# Reshaping a nanobody's interface with ribosomal protein bL21

A phenylalanine on one strand of bacterial large ribosomal subunit protein bL21 stood out in this binding site, with side chains from two loops of the starting nanobody gathered around it. All structures and binding effects described here were computed, and none was checked by experiment.

Target sequence (possibly one domain of the protein): MYAIVESGGKQYKVQEGELFRVELLKSEEGSTLDISDVLAVVDGDNFKFGTPRVEGAKVVCSVLKHDKAKKILVFKYKPKKNYRRKQGHRQPYTLLKVEKIEA

Starting nanobody: QVKLEESGGGSVQAGGSLRLSCAASGHIYRRLMSGWFRQVPGKEREGVARIITRFGLTWYADSVRDRFTISQDNAKNTVYLQMNSLKLEDTAIYYCTLTYRSYSSPDERYEVWGQGTQVTVSS

In silico complex, binder last:
Amino acid sequence: MYAIVESGGKQYKVQEGELFRVELLKSEEGSTLDISDVLAVVDGDNFKFGTPRVEGAKVVCSVLKHDKAKKILVFKYKPKKNYRRKQGHRQPYTLLKVEKIEA
Amino acid sequence: QVKLEESGGGSVQAGGSLRLSCAASGHIYRRLMSGWFRQVPGKEREGVARIITRFGLTWYADSVRDRFTISQDNAKNTVYLQMNSLKLEDTAIYYCTLTYRSYSSPDERYEVWGQGTQVTVSS
């Protein structure tokens, strides 16, 4: 069984026990939160599709930590001009654990 | 303001195929979910196929499973319904839907429906 949820304008496919990263949230580390923006719940051949939410569904999560993603380098590559520019960027995120999918 | 235009409907013999298109126009920040519904006059509208844009997750009504395929072309903001092995009971008005977020109100989800396109299957 898995769910498709929306958080911070992005969609995530999640299963119970899974760790996943979402856009940074304000919830405190160690707390529990519910994601009610459930777009679909899929259990084998049984689908619940929202219009736009699956009514009564939620994903219960534990807030594990807030952190930043690994540094990525942004290049402007123009080989004919030997143009090189490196910029570091780390995207903030909240790490969640899926405790339960309630459908 | 987002608008949907369905096309590709028409008449076909049983066993034949049709491909419906649904093109979205307007100011869309993020497409979330698209779908096709159908309605026989005098009956309730029923879901046919849905797709979640980011993951391409598809759902089909039991009556059309293995005969219909929903797909998308995100570059064209277009969703398709390939309808194969058509039956008389597939005769209906087909509507596309889109759930999306707008740049002007990114915290709100909107749903929009097309005006419908007729599909008629004859023996």

Numbering runs sequentially along each chain, without an antibody scheme. The phenylalanine was target Phe49, part of a nonpolar surface with Ile4, Leu39 and Phe47. Polar Glu6, Gln11, Asp37 and Arg53 also met the binder.

A script chose the substitutions, all in the nanobody. Each design was built on the best so far, called the reference, and replaced it only if predicted to bind better.

## CDR2 and the strand around Gln11

With Phe55Gln, predicted binding went down. The CDR2 ring had rested against target Ile4, Gln11, Tyr12 and Lys13, and the variant could not be docked reliably. Losing that broad surface may have mattered in this background.

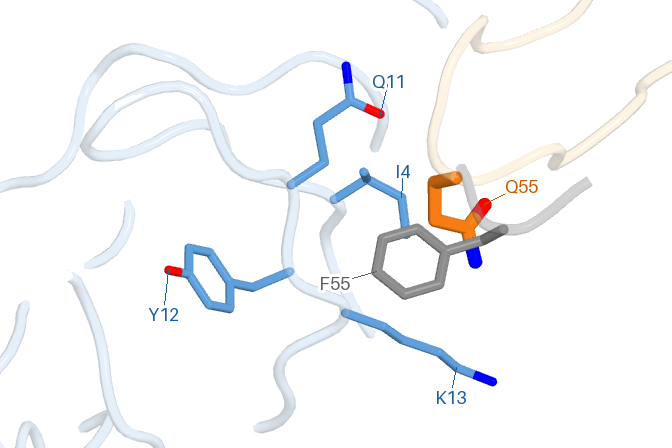
Phe55Gln beside target Ile4, Gln11, Tyr12 and Lys13, with the old side chain gray, the new one orange and target residues blue. Only one of the repeated predictions is pictured each time, with dashes for its possible hydrogen bonds; the discussion ignores those that don't recur across predictions.

Ile52Leu with Thr58Ile was expected to leave the complex about as strong. Leucine kept isoleucine's contacts with target Ile4 and Phe49 and added Leu39, while either residue at 58 only grazed Phe47. Binder Leu32 lost its backbone hydrogen bond to Gln11, perhaps offsetting any gain.

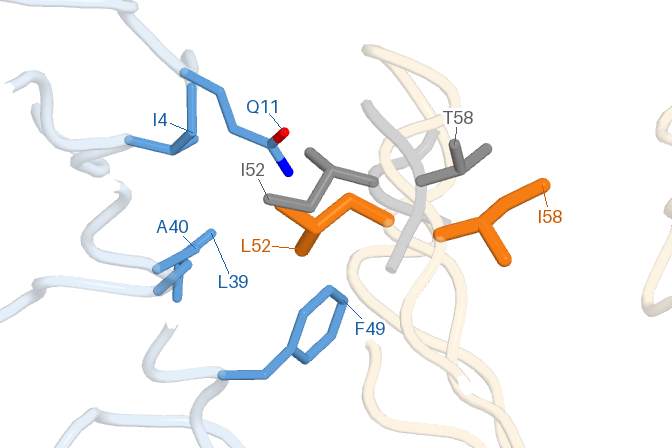
Ile52Leu and Thr58Ile with target Ile4, Gln11, Leu39 and Phe49.

After Arg54Gln, modelled binding held steady against the reference. Like arginine, glutamine lay against target Gln11 and hydrogen-bonded to its backbone, suggesting that the positive charge was dispensable.

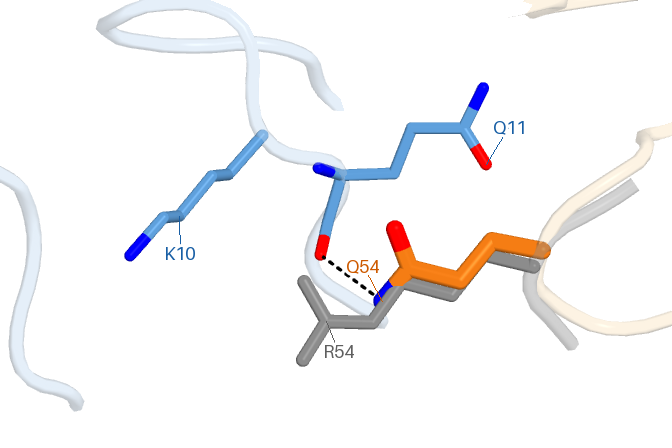
Arg54Gln near target Lys10 and Gln11.

As a result of Met33Tyr and Arg54Asp, computed affinity decreased. Met33 in CDR1 had touched target Leu39 and Phe49, and Arg54 had held Gln11, but no dependable binding mode emerged for the variant. A rigid tyrosine might have crowded methionine's space, though the pair left the cause open.

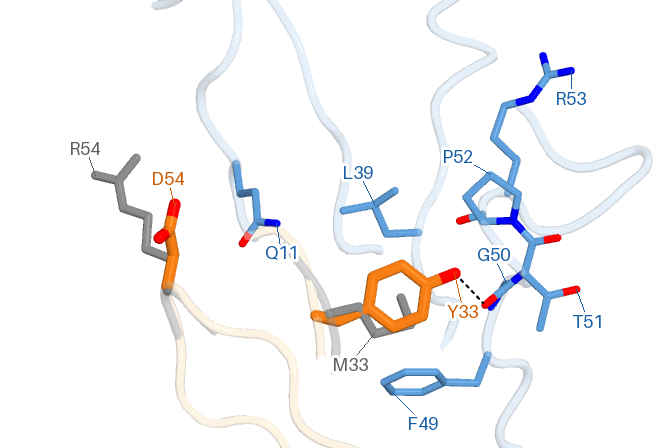
Met33Tyr and Arg54Asp with target Gln11, Leu39, Phe49 and neighbouring residues.

## CDR3, CDR1 and the Leu39 patch

In the Arg109Met variant, the predicted hold on the target was much stronger. This CDR3 arginine had formed salt bridges with target Glu6 and Asp37, but also sat close to the like-charged Arg53. Methionine lay against Asp37, Leu39, Pro52 and Arg53. Binder Leu32 also reached Leu39, and Leu57 reached Val42 and Phe47. Less repulsion and better nonpolar packing apparently outweighed the salt bridges. This became the reference.

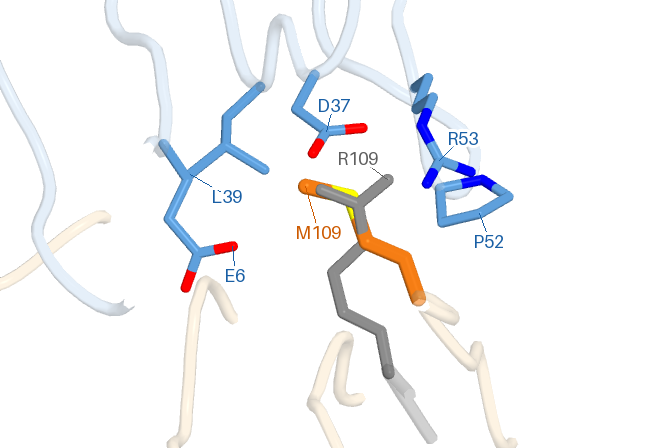
Arg109Met among target Glu6, Asp37, Leu39, Pro52 and Arg53.

With Ile52Glu and Met109Phe, predicted binding fell sharply. Glu52 still touched target Ile4 and added a hydrogen bond to Gln11, while Phe109 kept methionine's partners and added Glu6. However, binder Leu57 left Phe47 and binder Glu111 left Thr51. Placing a charge against a nonpolar surface, or accommodating a ring, could have cost more than the new contacts returned.

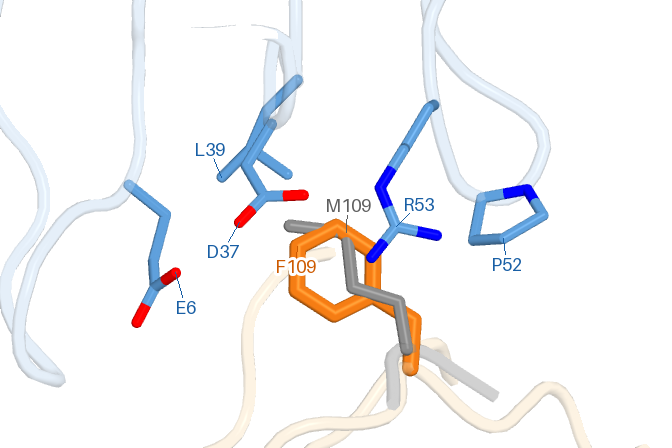
Met109Phe among target Glu6, Asp37, Leu39, Pro52 and Arg53.

Met33Ile with Arg54Leu was expected to strengthen the complex. Ile33 kept target Leu39 and Gly50 but gave up Phe49, and Leu54 took arginine's place against Gln11. Binder Ile52 gained Leu39. Phe55 exchanged its packing against Gln11 and Tyr12 for a backbone hydrogen bond to Gln11, while Leu32 lost its own. The loops seemed to settle differently, with neither substitution separately creditable. Both entered the reference.

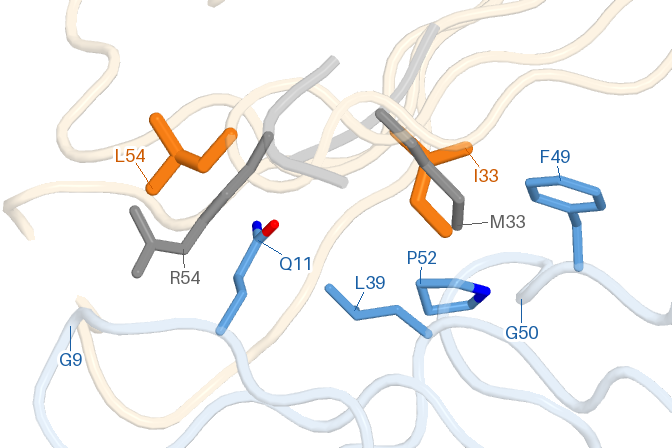
Met33Ile and Arg54Leu with target Gln11, Leu39, Phe49 and Gly50.

## The Phe47 and Phe49 face and its surroundings

After Ile52Leu and Phe55Trp, modelled binding stayed level with the reference. Leu52 kept target Ile4 and Phe49 but traded Leu39 for Ala40. The larger Trp55 spread beyond Ile4 and Lys13 onto Gln11 and Tyr12, and hydrogen-bonded to Gln11. Broader coverage brought no evident benefit, so neither was kept.

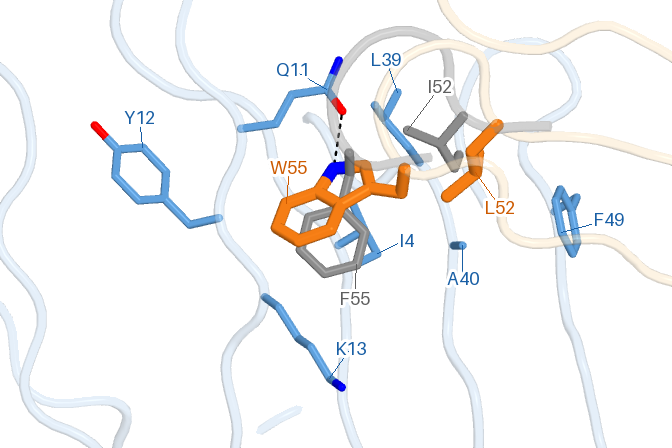
Ile52Leu and Phe55Trp with target Ile4, Gln11, Tyr12, Lys13, Leu39, Ala40 and Phe49.

As a result of Trp59Met and Met109Gln, computed affinity dropped steeply. Trp59 had covered target Phe47 and Phe49, and Met109 had lain across Leu39 and Pro52. The variant had no trustworthy placement. Losing an aromatic face, making position 109 polar, or both could have been responsible.

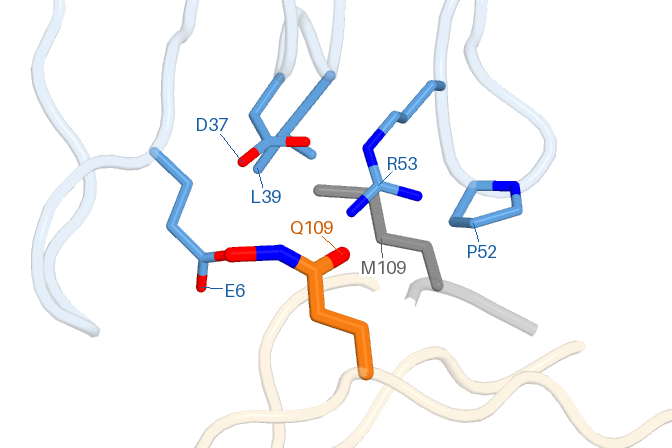
Met109Gln near target Asp37, Leu39, Pro52 and Arg53.

In the variant with Leu57Pro and Thr99Val, the predicted hold was far weaker. Leu57 had touched both target phenylalanines, whereas proline reached only Ile4, which binder Phe55 lost. Val99 met Pro52 as threonine had, and binder Asp107 gained a backbone hydrogen bond to Arg53. Proline, short and restrictive to the backbone, was the likelier cause.

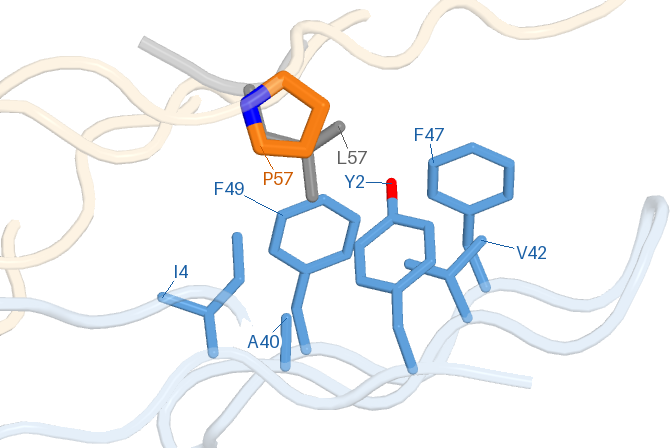
Leu57Pro near target Ile4, Val42, Phe47 and Phe49.

With Glu108Ser and Met109Arg, predicted binding went down greatly, and the complex could not be modelled with confidence. Glu108 had only brushed target Arg53, while Met109 had sat against it, Asp37, Leu39 and Pro52. Restoring arginine while removing an adjacent negative charge plausibly revived the repulsion.

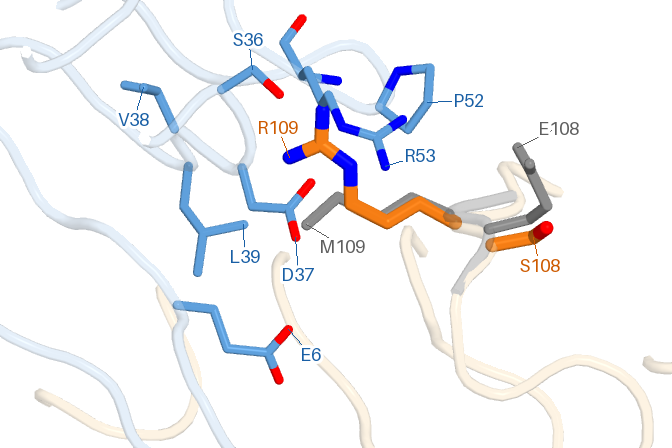
Glu108Ser and Met109Arg laid onto the earlier design's pose, near target Asp37, Leu39, Pro52 and Arg53.

Arg30Ser with Leu54Ser was expected to weaken the complex. Arg30 in CDR1 had paired with target Glu6 and touched Gly9, but serine found no stable partner. Ser54 replaced leucine's packing with a hydrogen bond to Gln11. Binder Phe55 regained Gln11 and Tyr12 contact but lost its backbone bond. The missing salt bridge offered the simplest, though unproven, explanation.

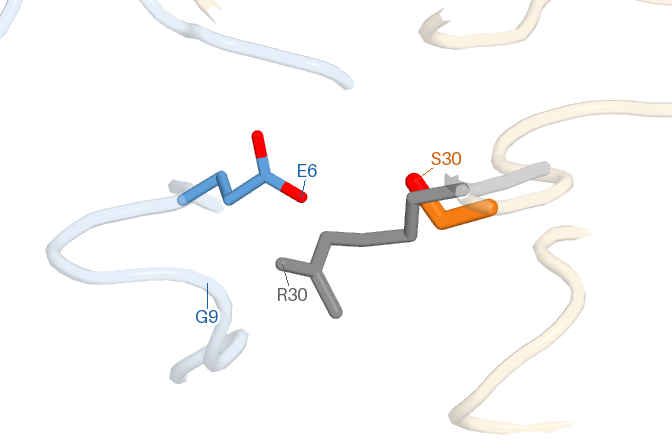
Arg30Ser near target Glu6 and Gly9.

After Leu57Val and Trp59Met, modelled binding deteriorated severely against the reference. Both original side chains had leaned on target Phe47 and Phe49, and no convincing arrangement remained. Shrinking them together probably left those rings poorly covered.

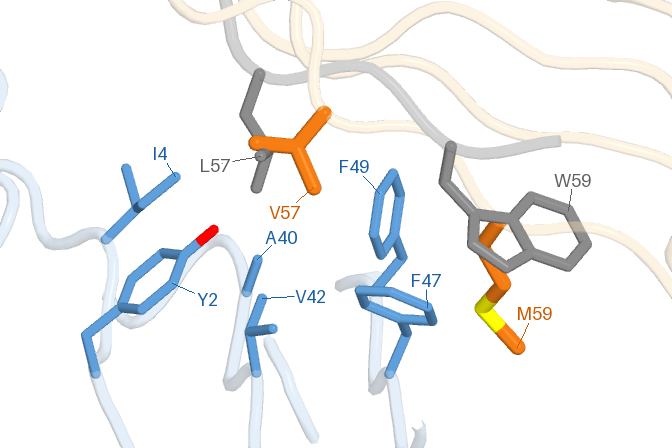
Leu57Val and Trp59Met near target Ile4, Val42, Phe47 and Phe49.

As a result of Leu32Ile and Thr58Ser, computed affinity decreased greatly. The local contacts did not explain this: position 32 still met target Leu39, and 58 still skimmed Phe47. Elsewhere, binder Arg30 lost Glu6 and Gly9, and Leu57 lost Phe49, although Phe55 gained contact with Gln11. Altered side-chain branching may have shifted the loops.

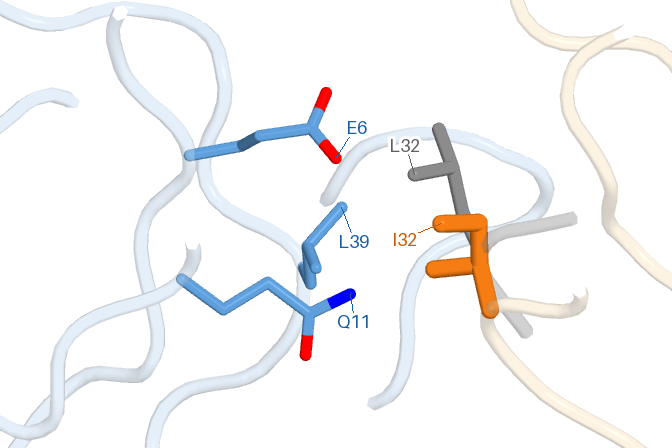
Leu32Ile near target Glu6, Gln11 and Leu39.

## Loop edges and polar neighbours

In the Ser104Asp variant, the predicted hold was essentially unchanged. Neither side chain at this CDR3 position made lasting contact with the target, so the added charge presumably had little to act on.

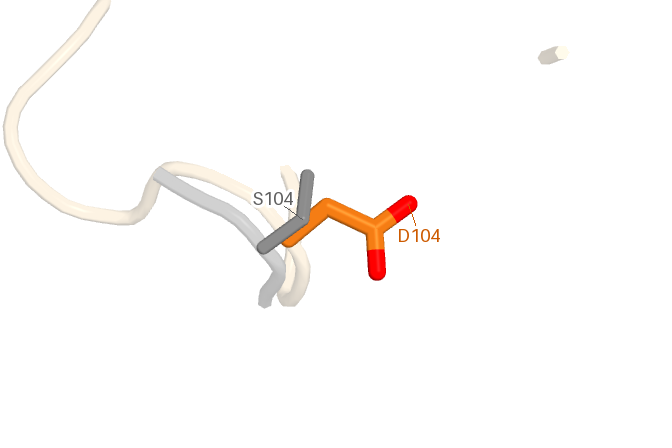
Ser104Asp, with no target residue close enough to draw.

With Leu54Asp, predicted binding stayed put. Aspartate rested against target Gln11 as leucine had. Position 54 thus appeared tolerant, which pointed toward position 33 in the earlier Met33Tyr and Met33Ile pairs, without proving it.

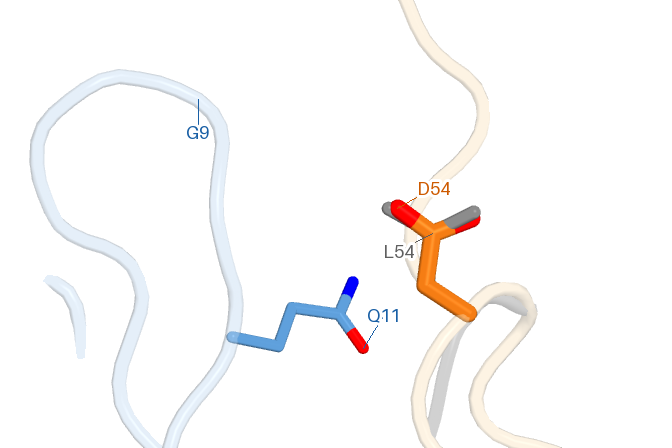
Leu54Asp near target Gly9 and Gln11.

Arg50Leu with Met109Asp was expected to weaken the complex greatly, and its binding mode was unresolved. Arg50 in CDR2 had lain against target Phe49 and hydrogen-bonded to the Gly50 backbone, which leucine's side chain cannot do. Asp109 would have put a negative charge near target Asp37 and the nonpolar Leu39. Either change could have hurt.

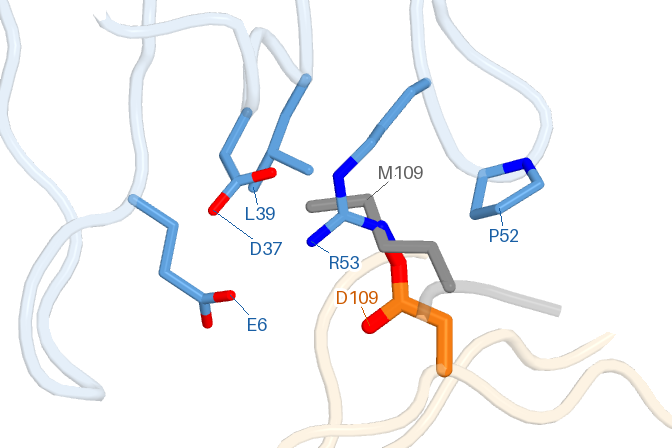
Met109Asp near target Glu6, Asp37, Leu39, Pro52 and Arg53.

After Phe55Gln and Thr99Val, modelled binding improved over the reference. Gln55 kept target Ile4 and the backbone hydrogen bond to Gln11 but released Lys13, and Val99 stayed against Pro52. Binder Leu54 gained a backbone bond to Gln11, while Leu57 lost Phe47. Phe55Gln alone had lowered predicted binding in the starting design. Here the ring may have mattered less because the backbone now engaged Gln11, or valine may have suited the nonpolar proline enough to compensate. Both substitutions were kept.

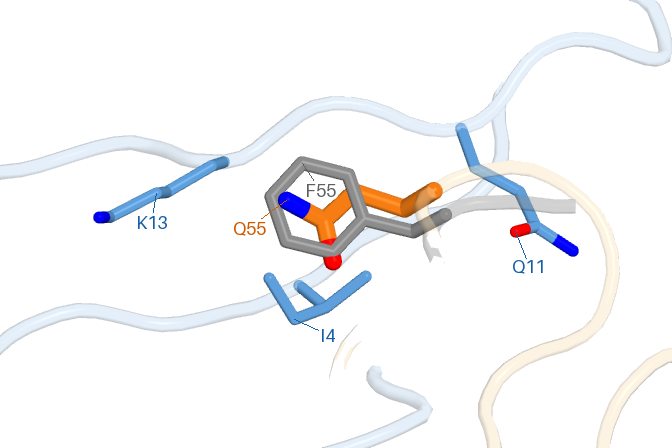
Phe55Gln near target Ile4, Gln11 and Lys13.

## The whole interface

That design was the best overall, carrying Met33Ile, Arg54Leu, Phe55Gln, Thr99Val and Arg109Met. It was confidently modelled and predicted to bind far better than the start.

Final nanobody: QVKLEESGGGSVQAGGSLRLSCAASGHIYRRLISGWFRQVPGKEREGVARIITLQGLTWYADSVRDRFTISQDNAKNTVYLQMNSLKLEDTAIYYCTLVYRSYSSPDEMYEVWGQGTQVTVSS

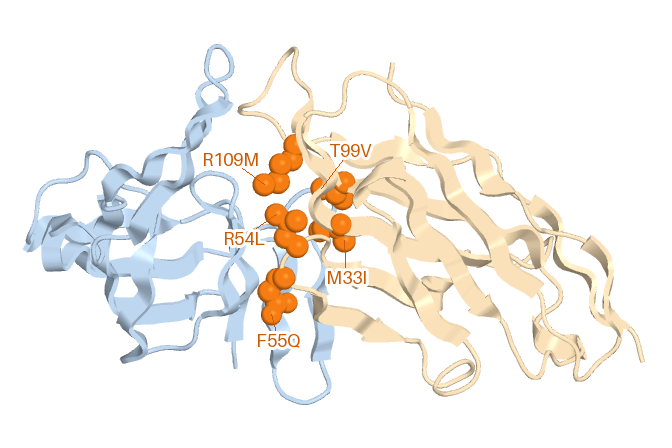
The final complex, with the target pale blue, the binder pale orange and side chains differing from the start as orange spheres.

The predictions favored nonpolar cover over target Leu39, Phe47, Phe49 and Pro52. The clearest preference was for neutral, flexible methionine at binder position 109. Leu32, Ile33, isoleucine or leucine at 52, Leu57, aromatic Trp59 and Val99 completed that cover, with Arg50 alongside Phe49, although their individual contributions were not isolated.

Around this core, the favored design paired binder Arg30 and Arg101 with target Glu6, and Arg101 also with Asp37. It held target Gln11 through Thr53 and backbone hydrogen bonds from positions 54 and 55. Positions 54 and 104 tolerated different side chains, while the choice at 55 appeared to depend on the rest of the design.

The predictions argued most directly against arginine at 109, beside target Arg53. From paired substitutions, they also cautioned against other replacements for Met109, tyrosine at 33, a charge at 52, smaller residues at 57 or 59, reshaping Leu32, and removing Arg30 or Arg50.